The target is the acetyltransferase that acts on ribosomal protein bS18 ([ribosomal protein bS18]-alanine N-acetyltransferase), from Pseudomonadota: MSIEVRSALPGDLAALVAIENAAFSGDKLSERSLRRLSSAETAIVGVAEERGKVLGYALALTRRTSGVARLYSIAVAPEETGKGVAALLLHYVENAACGRGFHTMRLEVRSDNKPAIRLYEKMGYRSFAQYENYYHDGMNALRYQKSLCAR

The starting binder is an antibody Fv: VH: QVQLVQSGAEVKKPGSSVKVSCKASGYTFTNYYISWVRQAPGQGLEYLGIIYPKTGRTNYNEKFKGRVTITADKSTSTAYMELSSLRSEDTAVYYCARIYVIDILRSYSLDVWGQGTMVTVSS VL: DVVMTQSPLSLPVTLGQPASISCRSSQSVDYFDGDTSLYWFQQRPGQSPRRLIYKILFQDSGVPDRFSGSGSGTDFTLKISRVEAEDVGVYYCMQSTPRLYTFGQGTKLEIK

Predicted starting complex, target first:
Amino acid sequence: MSIEVRSALPGDLAALVAIENAAFSGDKLSERSLRRLSSAETAIVGVAEERGKVLGYALALTRRTSGVARLYSIAVAPEETGKGVAALLLHYVENAACGRGFHTMRLEVRSDNKPAIRLYEKMGYRSFAQYENYYHDGMNALRYQKSLCAR
Amino acid sequence: QVQLVQSGAEVKKPGSSVKVSCKASGYTFTNYYISWVRQAPGQGLEYLGIIYPKTGRTNYNEKFKGRVTITADKSTSTAYMELSSLRSEDTAVYYCARIYVIDILRSYSLDVWGQGTMVTVSS
Amino acid sequence: DVVMTQSPLSLPVTLGQPASISCRSSQSVDYFDGDTSLYWFQQRPGQSPRRLIYKILFQDSGVPDRFSGSGSGTDFTLKISRVEAEDVGVYYCMQSTPRLYTFGQGTKLEIK
């Protein structure tokens, strides 16, 4: 089994839309947004592929004025879970961000979302800050980051 | 198909209360906040408050604190907004709208709105 | 508290011409390193508001290509490249802070 991770191509668009629809119930990225992001200078879109089938994607967002990239989305086709695809995709976008000169990947999580916290800590992320009462119901946001390019 | 369907128009006297319902369908009710926004005739949009149906936690615009109560019934996938001590200035269309809760990376606002409920406060 | 100020408040436009609506926040709405909580809504006459743009530049499904968002810091813009008759209505910007949503005053777009 040889899963290849690469940059998104125009031909991937239909697969990305399908994965987005399967992974999210609302606030989905539209076909046009995914097309725009796939070619945007401020986005890193990685695709996992096996024998021509797209298994999942990851999206990180960047700004020219910051050394920080933000993990925006990781999604894997439901039938392809449990194969380590998410980890391969995350490593791809981390490495791509490093290669573009970004030294840190960041994300936020609700403080009551223990499963997500455990996952990010297992993947090498560490909490560095918190925003009190960030979410609309008054829940705190925990801020996580991982150093890229570090030895 | 995702829908938020609100109860019908109401005519109320000053000093009374109104309770507007917002029934959700086509999605997992407990994955989204329900927010309430109003619009007086010819005026802009004004936030009232929000509920997370999964936990019952609420947050209110301080302007309305003490007069507004927002609740949710998970068994019927319905949120409610009650506004008390009504004044003529409370005459408005009242909207519910949903807000995604679950993904730390993709929390967005007000993607689906109810059709609105006209509340008229007149003597 | 974050105040959102739109300009212009009234925008008469000739069909087929571009339109531009400005929105200014009283403070930065960038809460997480480039993750900006700035949104645009359209309200056609007699209808509920409809989200057009989320997070400055992402278009909702079904939003025509002629709509685009841009901006950074405290200054944001909604552009319509060629106004059509169906674009008549009121446009709102909105920001989301941890405790409050704040809408701009609205910009009424009309056909001349």

At the site, the binder's CDR-H3 lies against target F24, Y72 and E108, while the acidic CDR-L1 meets target R63, R70, R106 and R143. Several binder loops surround target H136 and D137, and CDR-L2 rests on the helix carrying target R32 to L37. Numbering is sequential along each chain rather than following an antibody scheme. Every structure and binding effect described here is computed, not measured.

## Trial 1: CDR-H3 and CDR-L2

Heavy-chain I102->V with light-chain L57->A comes out behind the starting design in the prediction. Heavy-chain I102 only grazes target N113, and light-chain L57 hydrogen-bonds to target R36 through its backbone, which alanine could also do. The variant cannot be placed reliably, so the contacts leave the loss unexplained.

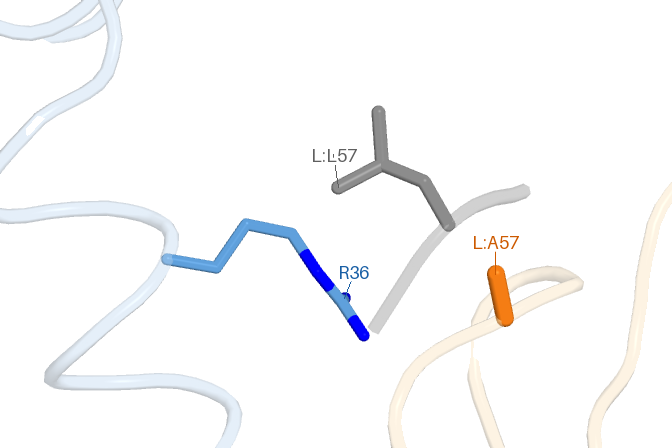
Light-chain L57->A beside target R36, with the old side chain gray, the new one orange and target residues blue. Here and below, any dashes link polar atoms that lie close in one sampled model; the text goes by what most predictions agree on, which may be fewer bonds.

## Trial 2: CDR-H2, CDR-L1 and CDR-L3

Combining heavy-chain Y52->D with light-chain G34->Y and P98->L is expected to reduce affinity. The original tyrosine rests against target D137 and the proline against target Y134. An aspartate might repel target D137, but the new pose is uncertain and any of the swaps could be responsible.

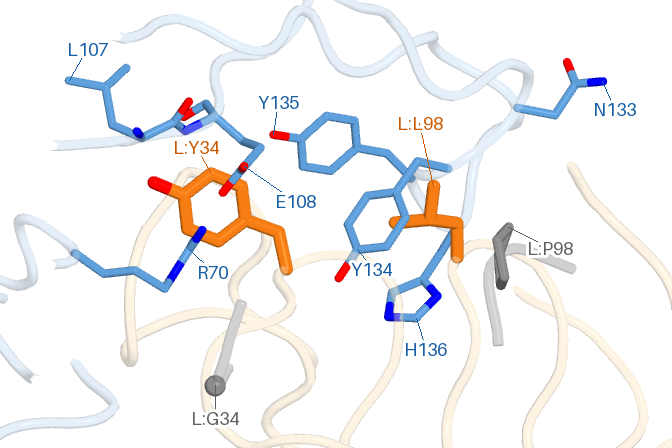
Light-chain G34->Y and P98->L, laid onto the earlier pose, near target R70 and Y134.

## Trial 3: Heavy-chain 106

Heavy-chain R106->I is predicted to be harmful. The arginine forms a salt bridge with target E20, lies against F24, and hydrogen-bonds to S73 and the D27 backbone. Isoleucine cannot supply those polar bonds, which may be why no dependable pose emerges.

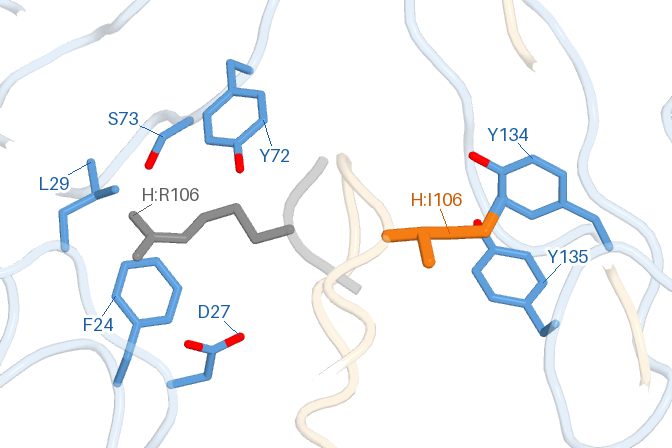
Heavy-chain R106->I among target F24, D27, Y72 and S73.

## Trial 4: Heavy-chain 59 and 105

With heavy-chain N59->Y and L105->P, the modelled interaction gets stronger. Position 59 gives up its hydrogen bond to the target H136 backbone, and position 105 shifts from target L71, Y72 and L107 to E108. Heavy-chain Y100 also gains contact with target F24. Proline may favor a useful loop shape, though neither swap is tested alone. Both enter the current lead.

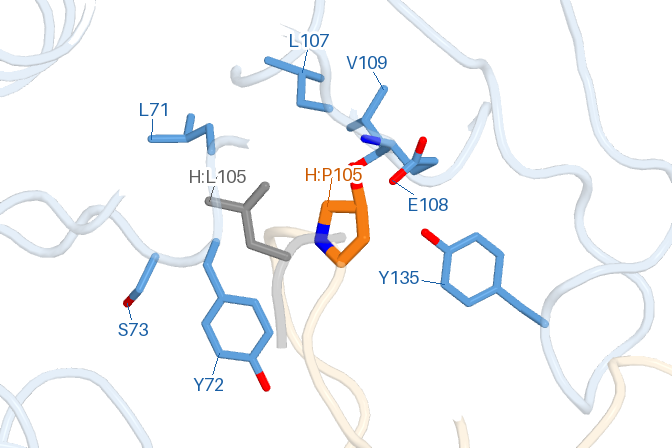
Heavy-chain L105->P near target L71, Y72, L107 and E108.

## Trial 5: CDR-H2 and CDR-L3

Heavy-chain I50->L plus light-chain Y101->S is expected to give a weaker binder. Leucine keeps contact with target H136 and adds D137, while serine loses the tyrosine's packing and hydrogen bond to H136. Either the lost contact or leucine's different branching could matter.

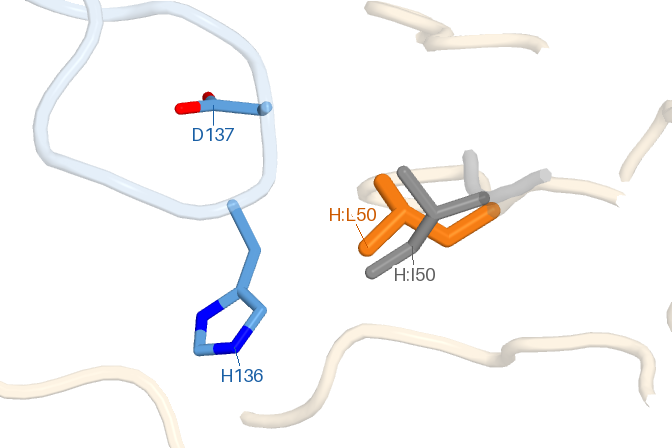
Heavy-chain I50->L beside target H136 and D137.

## Trial 6: Heavy-chain 102

Heavy-chain I102->P is predicted to be helpful and joins the current lead. Where isoleucine only brushes target R110, proline sits against both R110 and Y135. Its compact ring probably fits better and restrains the loop, outweighing contacts lost between heavy-chain Y32 and target S25.

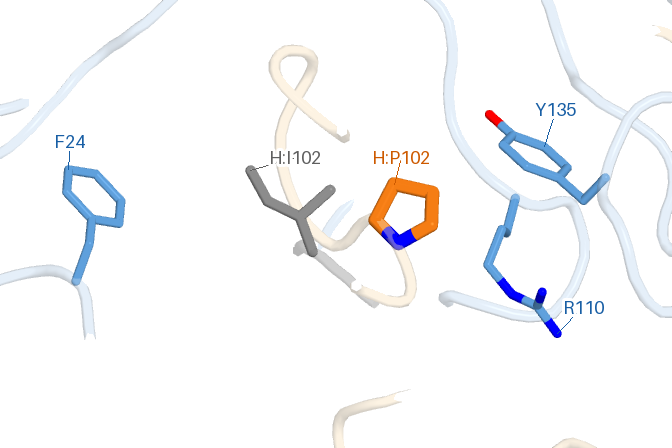
Heavy-chain I102->P near target F24, R110 and Y135.

## Trial 7: Heavy-chain 104

Heavy-chain I104->G comes out ahead in the prediction and is kept. Packing against target F24 disappears, and glycine only skims target E108 and N113, so the contacts do not explain the gain. Glycine may ease a turn between the nearby prolines.

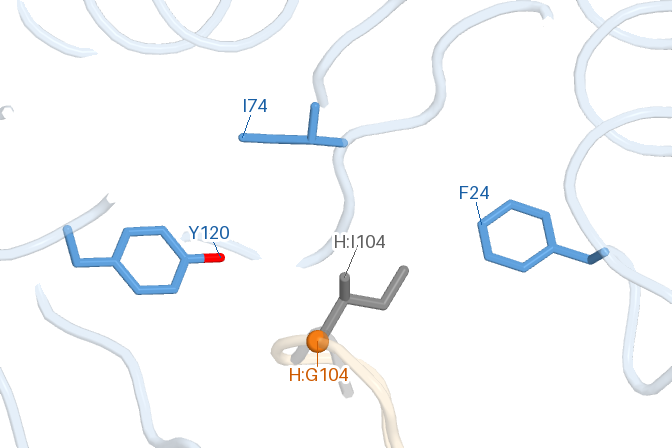
Heavy-chain I104->G near target F24, I74 and Y120.

## Trial 8: An arginine and an aspartate

Heavy-chain R106->K with light-chain D35->S is expected to reduce affinity sharply. Lysine keeps the charge that suits target E20 but lacks arginine's flat, multiply hydrogen-bonding tip. Serine cannot replace the aspartate's salt bridge to target R70. Both are plausible costs, though the variant has no trustworthy pose.

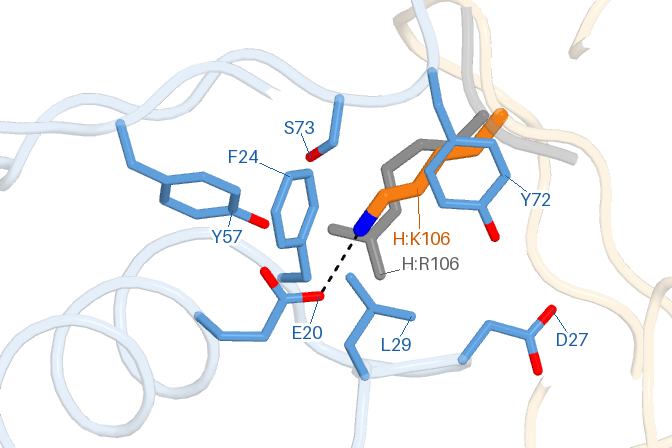
Heavy-chain R106->K among target E20, F24, D27 and Y72.

## Trial 9: Light-chain 33 and 58

After light-chain D33->F and F58->I, the modelled interaction gets much weaker. The new phenylalanine touches target R63 and R70 but forfeits salt bridges to target R70, R106 and R143. At position 58, packing against target L29, L37 and Y72 gives way to contact with S33. Charge pairing and hydrophobic burial both appear to suffer.

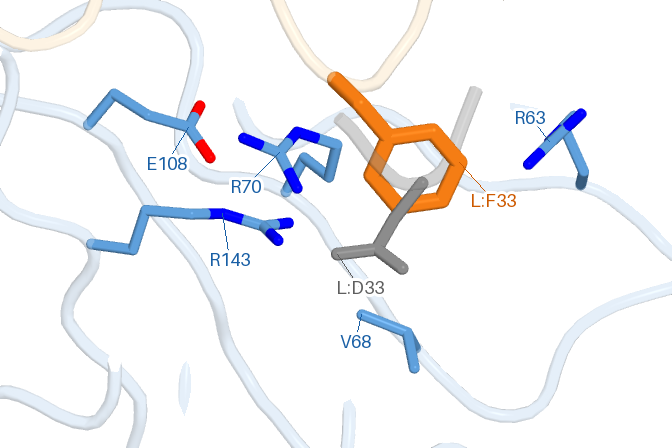
Light-chain D33->F near target R63, R70 and R143, with the old binder laid onto the new pose.

## Trial 10: Heavy-chain 57 and 59, light-chain 101

Together, heavy-chain R57->K and Y59->F and light-chain Y101->N are expected to enhance affinity, and all are carried forward. Lysine loses a hydrogen bond to the target D137 backbone, asparagine loses packing against target H136, and position 59 stays peripheral. Light-chain D33 regains packing with target R106, but the contacts offer no clear explanation.

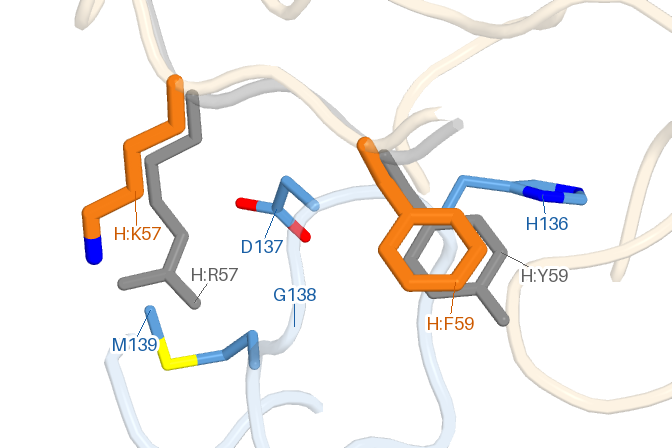
Heavy-chain R57->K and Y59->F beside target H136, D137 and G138.

## Trial 11: Heavy-chain 33

Heavy-chain Y33->I comes out far behind the current lead in the prediction. Isoleucine still lies against target H136 and D137, but the hydrogen bonds to target R110 and D137 vanish and some neighboring contacts loosen. The tyrosine hydroxyl therefore seems to supply something that hydrophobic contact cannot.

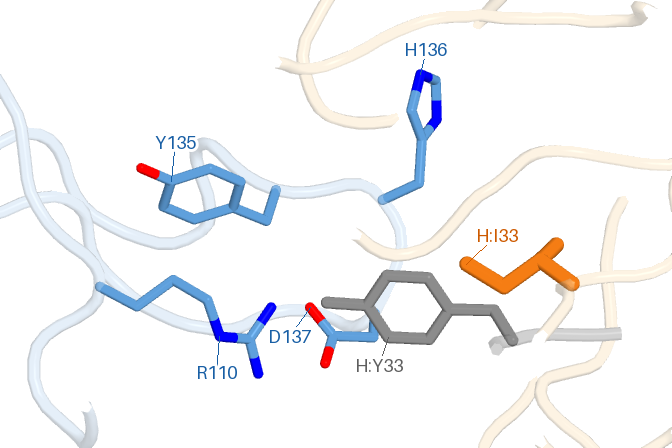
Heavy-chain Y33->I near target R110, H136 and D137.

## Trial 12: CDR-H3 and CDR-L1

Heavy-chain I99->A and D111->H with light-chain G34->L are predicted to be very harmful. Alanine no longer reaches target H136, while histidine removes a negative charge near target D27. Leucine adds packing against target L61, T62, R63 and R70, but light-chain F32 loses its backbone hydrogen bond to target R70. The losses apparently dominate, though no single swap can be blamed.

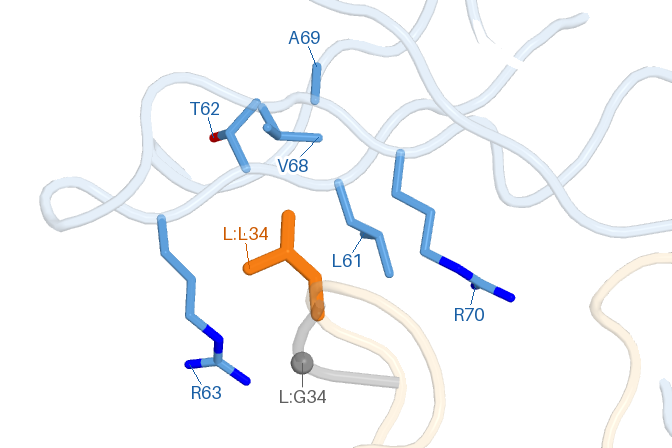
Light-chain G34->L near target L61, T62, R63 and R70.

## Trial 13: Light-chain 37

Light-chain S37->T is predicted to be harmless but no help, so the current lead stands. Both residues make only glancing contact with target Y134, suggesting that the extra methyl has little to do.

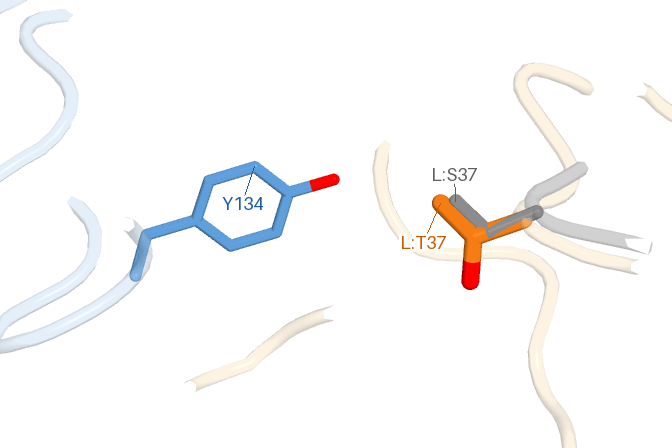
Light-chain S37->T beside target Y134.

## Trial 14: Three charged residues

The variant with heavy-chain R106->N and light-chain D33->E and R99->S is expected to be a much weaker binder. Of the heavy-chain arginine's network, asparagine retains only contact with target Y72. Glutamate preserves salt bridges to target R106 and R143 but loses the aspartate's packing, and serine lets go of target N133 and G138. Given trial 3, the heavy-chain swap probably contributes.

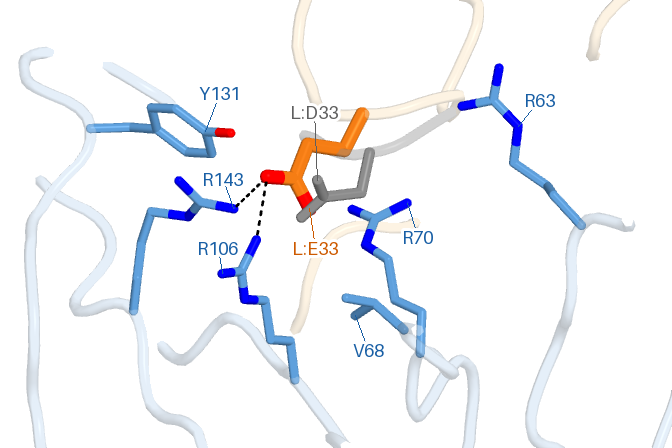
Light-chain D33->E among target R63, R70, R106 and R143.

## Trial 15: Two leucines

Heavy-chain P105->L with light-chain F32->L makes the modelled interaction far weaker. The light-chain leucine keeps the phenylalanine's partners, including target Y131 and Y134, though perhaps with a poorer fit. The heavy-chain leucine trades target L71 for R70, and neighboring heavy-chain R106 loses packing with target S73. A change in loop shape could thus also be involved.

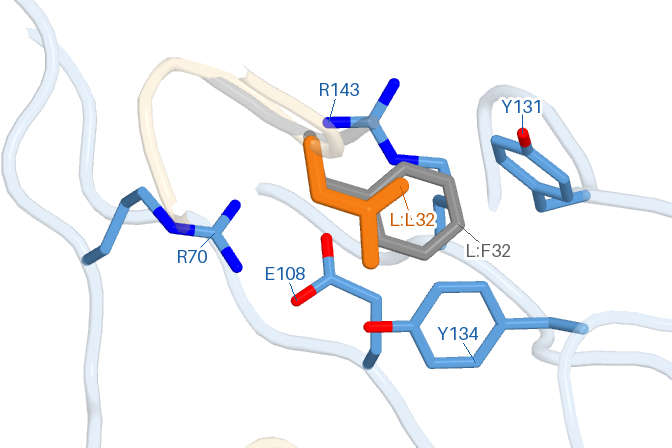
Light-chain F32->L among target E108, Y131, Y134 and R143.

## Trial 16: Heavy-chain 98, light-chain 34

Heavy-chain R98->T with light-chain G34->Q comes out about level in the prediction and is not kept. Threonine drops marginal contacts with target S25 and G26. Glutamine hydrogen-bonds to the backbone of target L61 and V68, but light-chain F32 and D33 lose backbone hydrogen bonds of their own. These effects may cancel.

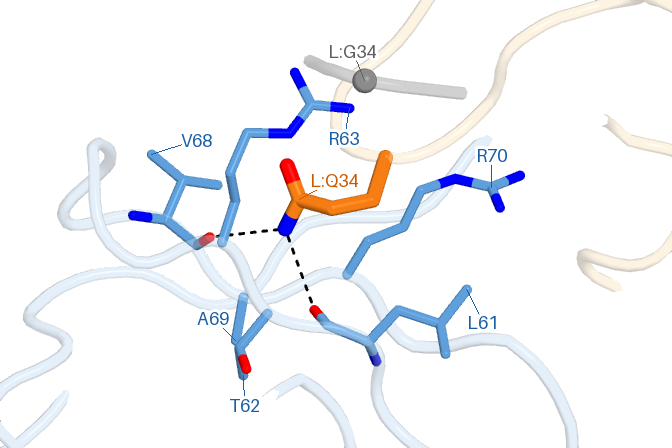
Light-chain G34->Q near target L61, R63 and V68.

## Trial 17: Light-chain 32 and 99

Light-chain F32->Y and R99->N are expected to reduce affinity greatly. Tyrosine stays against target Y131 and Y134 but loses E108 and R143, perhaps because its hydroxyl displaces the ring. Asparagine exchanges packing with target N133 and G138 for a hydrogen bond to the N133 backbone. Their separate costs are unknown.

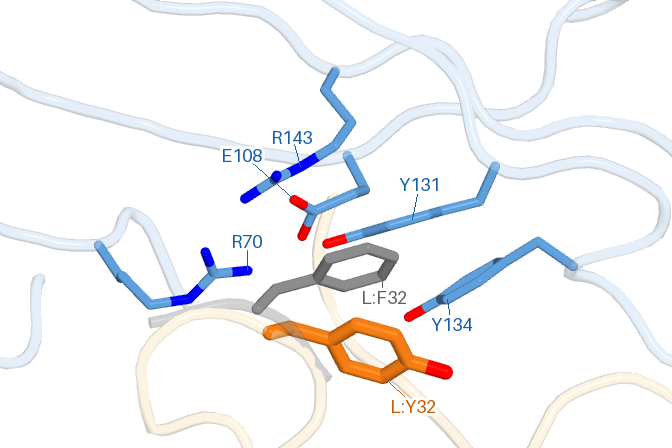
Light-chain F32->Y among target E108, Y131, Y134 and R143.

## What the target favors

The best design overall comes from trial 10 and is predicted to bind far better than the start. It carries heavy-chain R57->K, N59->F, I102->P, I104->G and L105->P, plus light-chain Y101->N.

Its sequence is: VH: QVQLVQSGAEVKKPGSSVKVSCKASGYTFTNYYISWVRQAPGQGLEYLGIIYPKTGKTFYNEKFKGRVTITADKSTSTAYMELSSLRSEDTAVYYCARIYVPDGPRSYSLDVWGQGTMVTVSS VL: DVVMTQSPLSLPVTLGQPASISCRSSQSVDYFDGDTSLYWFQQRPGQSPRRLIYKILFQDSGVPDRFSGSGSGTDFTLKISRVEAEDVGVYYCMQSTPRLNTFGQGTKLEIK

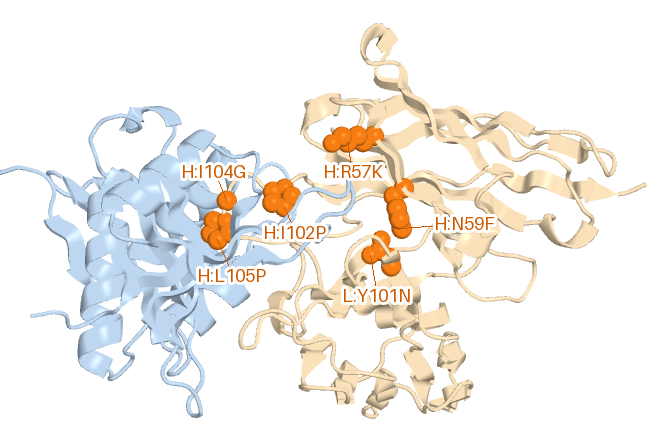
The final complex, with the target pale blue, the binder pale orange and side chains that differ from the start shown as orange spheres.

The predictions favor arginine at heavy-chain 106, pairing with target E20 and hydrogen-bonding nearby, and tyrosine at heavy-chain 33, bonding to target R110 and D137. They also prefer proline at heavy-chain 102 and glycine at 104 over isoleucine. Single swaps support all four choices, while proline at heavy-chain 105 has support only in combination.

Combined swaps also suggest keeping light-chain D33 and D35 against the target's arginines, light-chain F32 against target Y131 and Y134, light-chain F58 on the hydrophobic patch around target L37, and light-chain R99 beside target N133. Light-chain 37 tolerates threonine, and the lightly engaged heavy-chain 57 and 59 leave room for change.

The predictions argue against removing the polar groups of the anchoring residues, neutralizing the CDR-L1 aspartates, or assuming that a similar side chain will fit equally well. Added bulk and extra contacts do not by themselves improve modelled binding.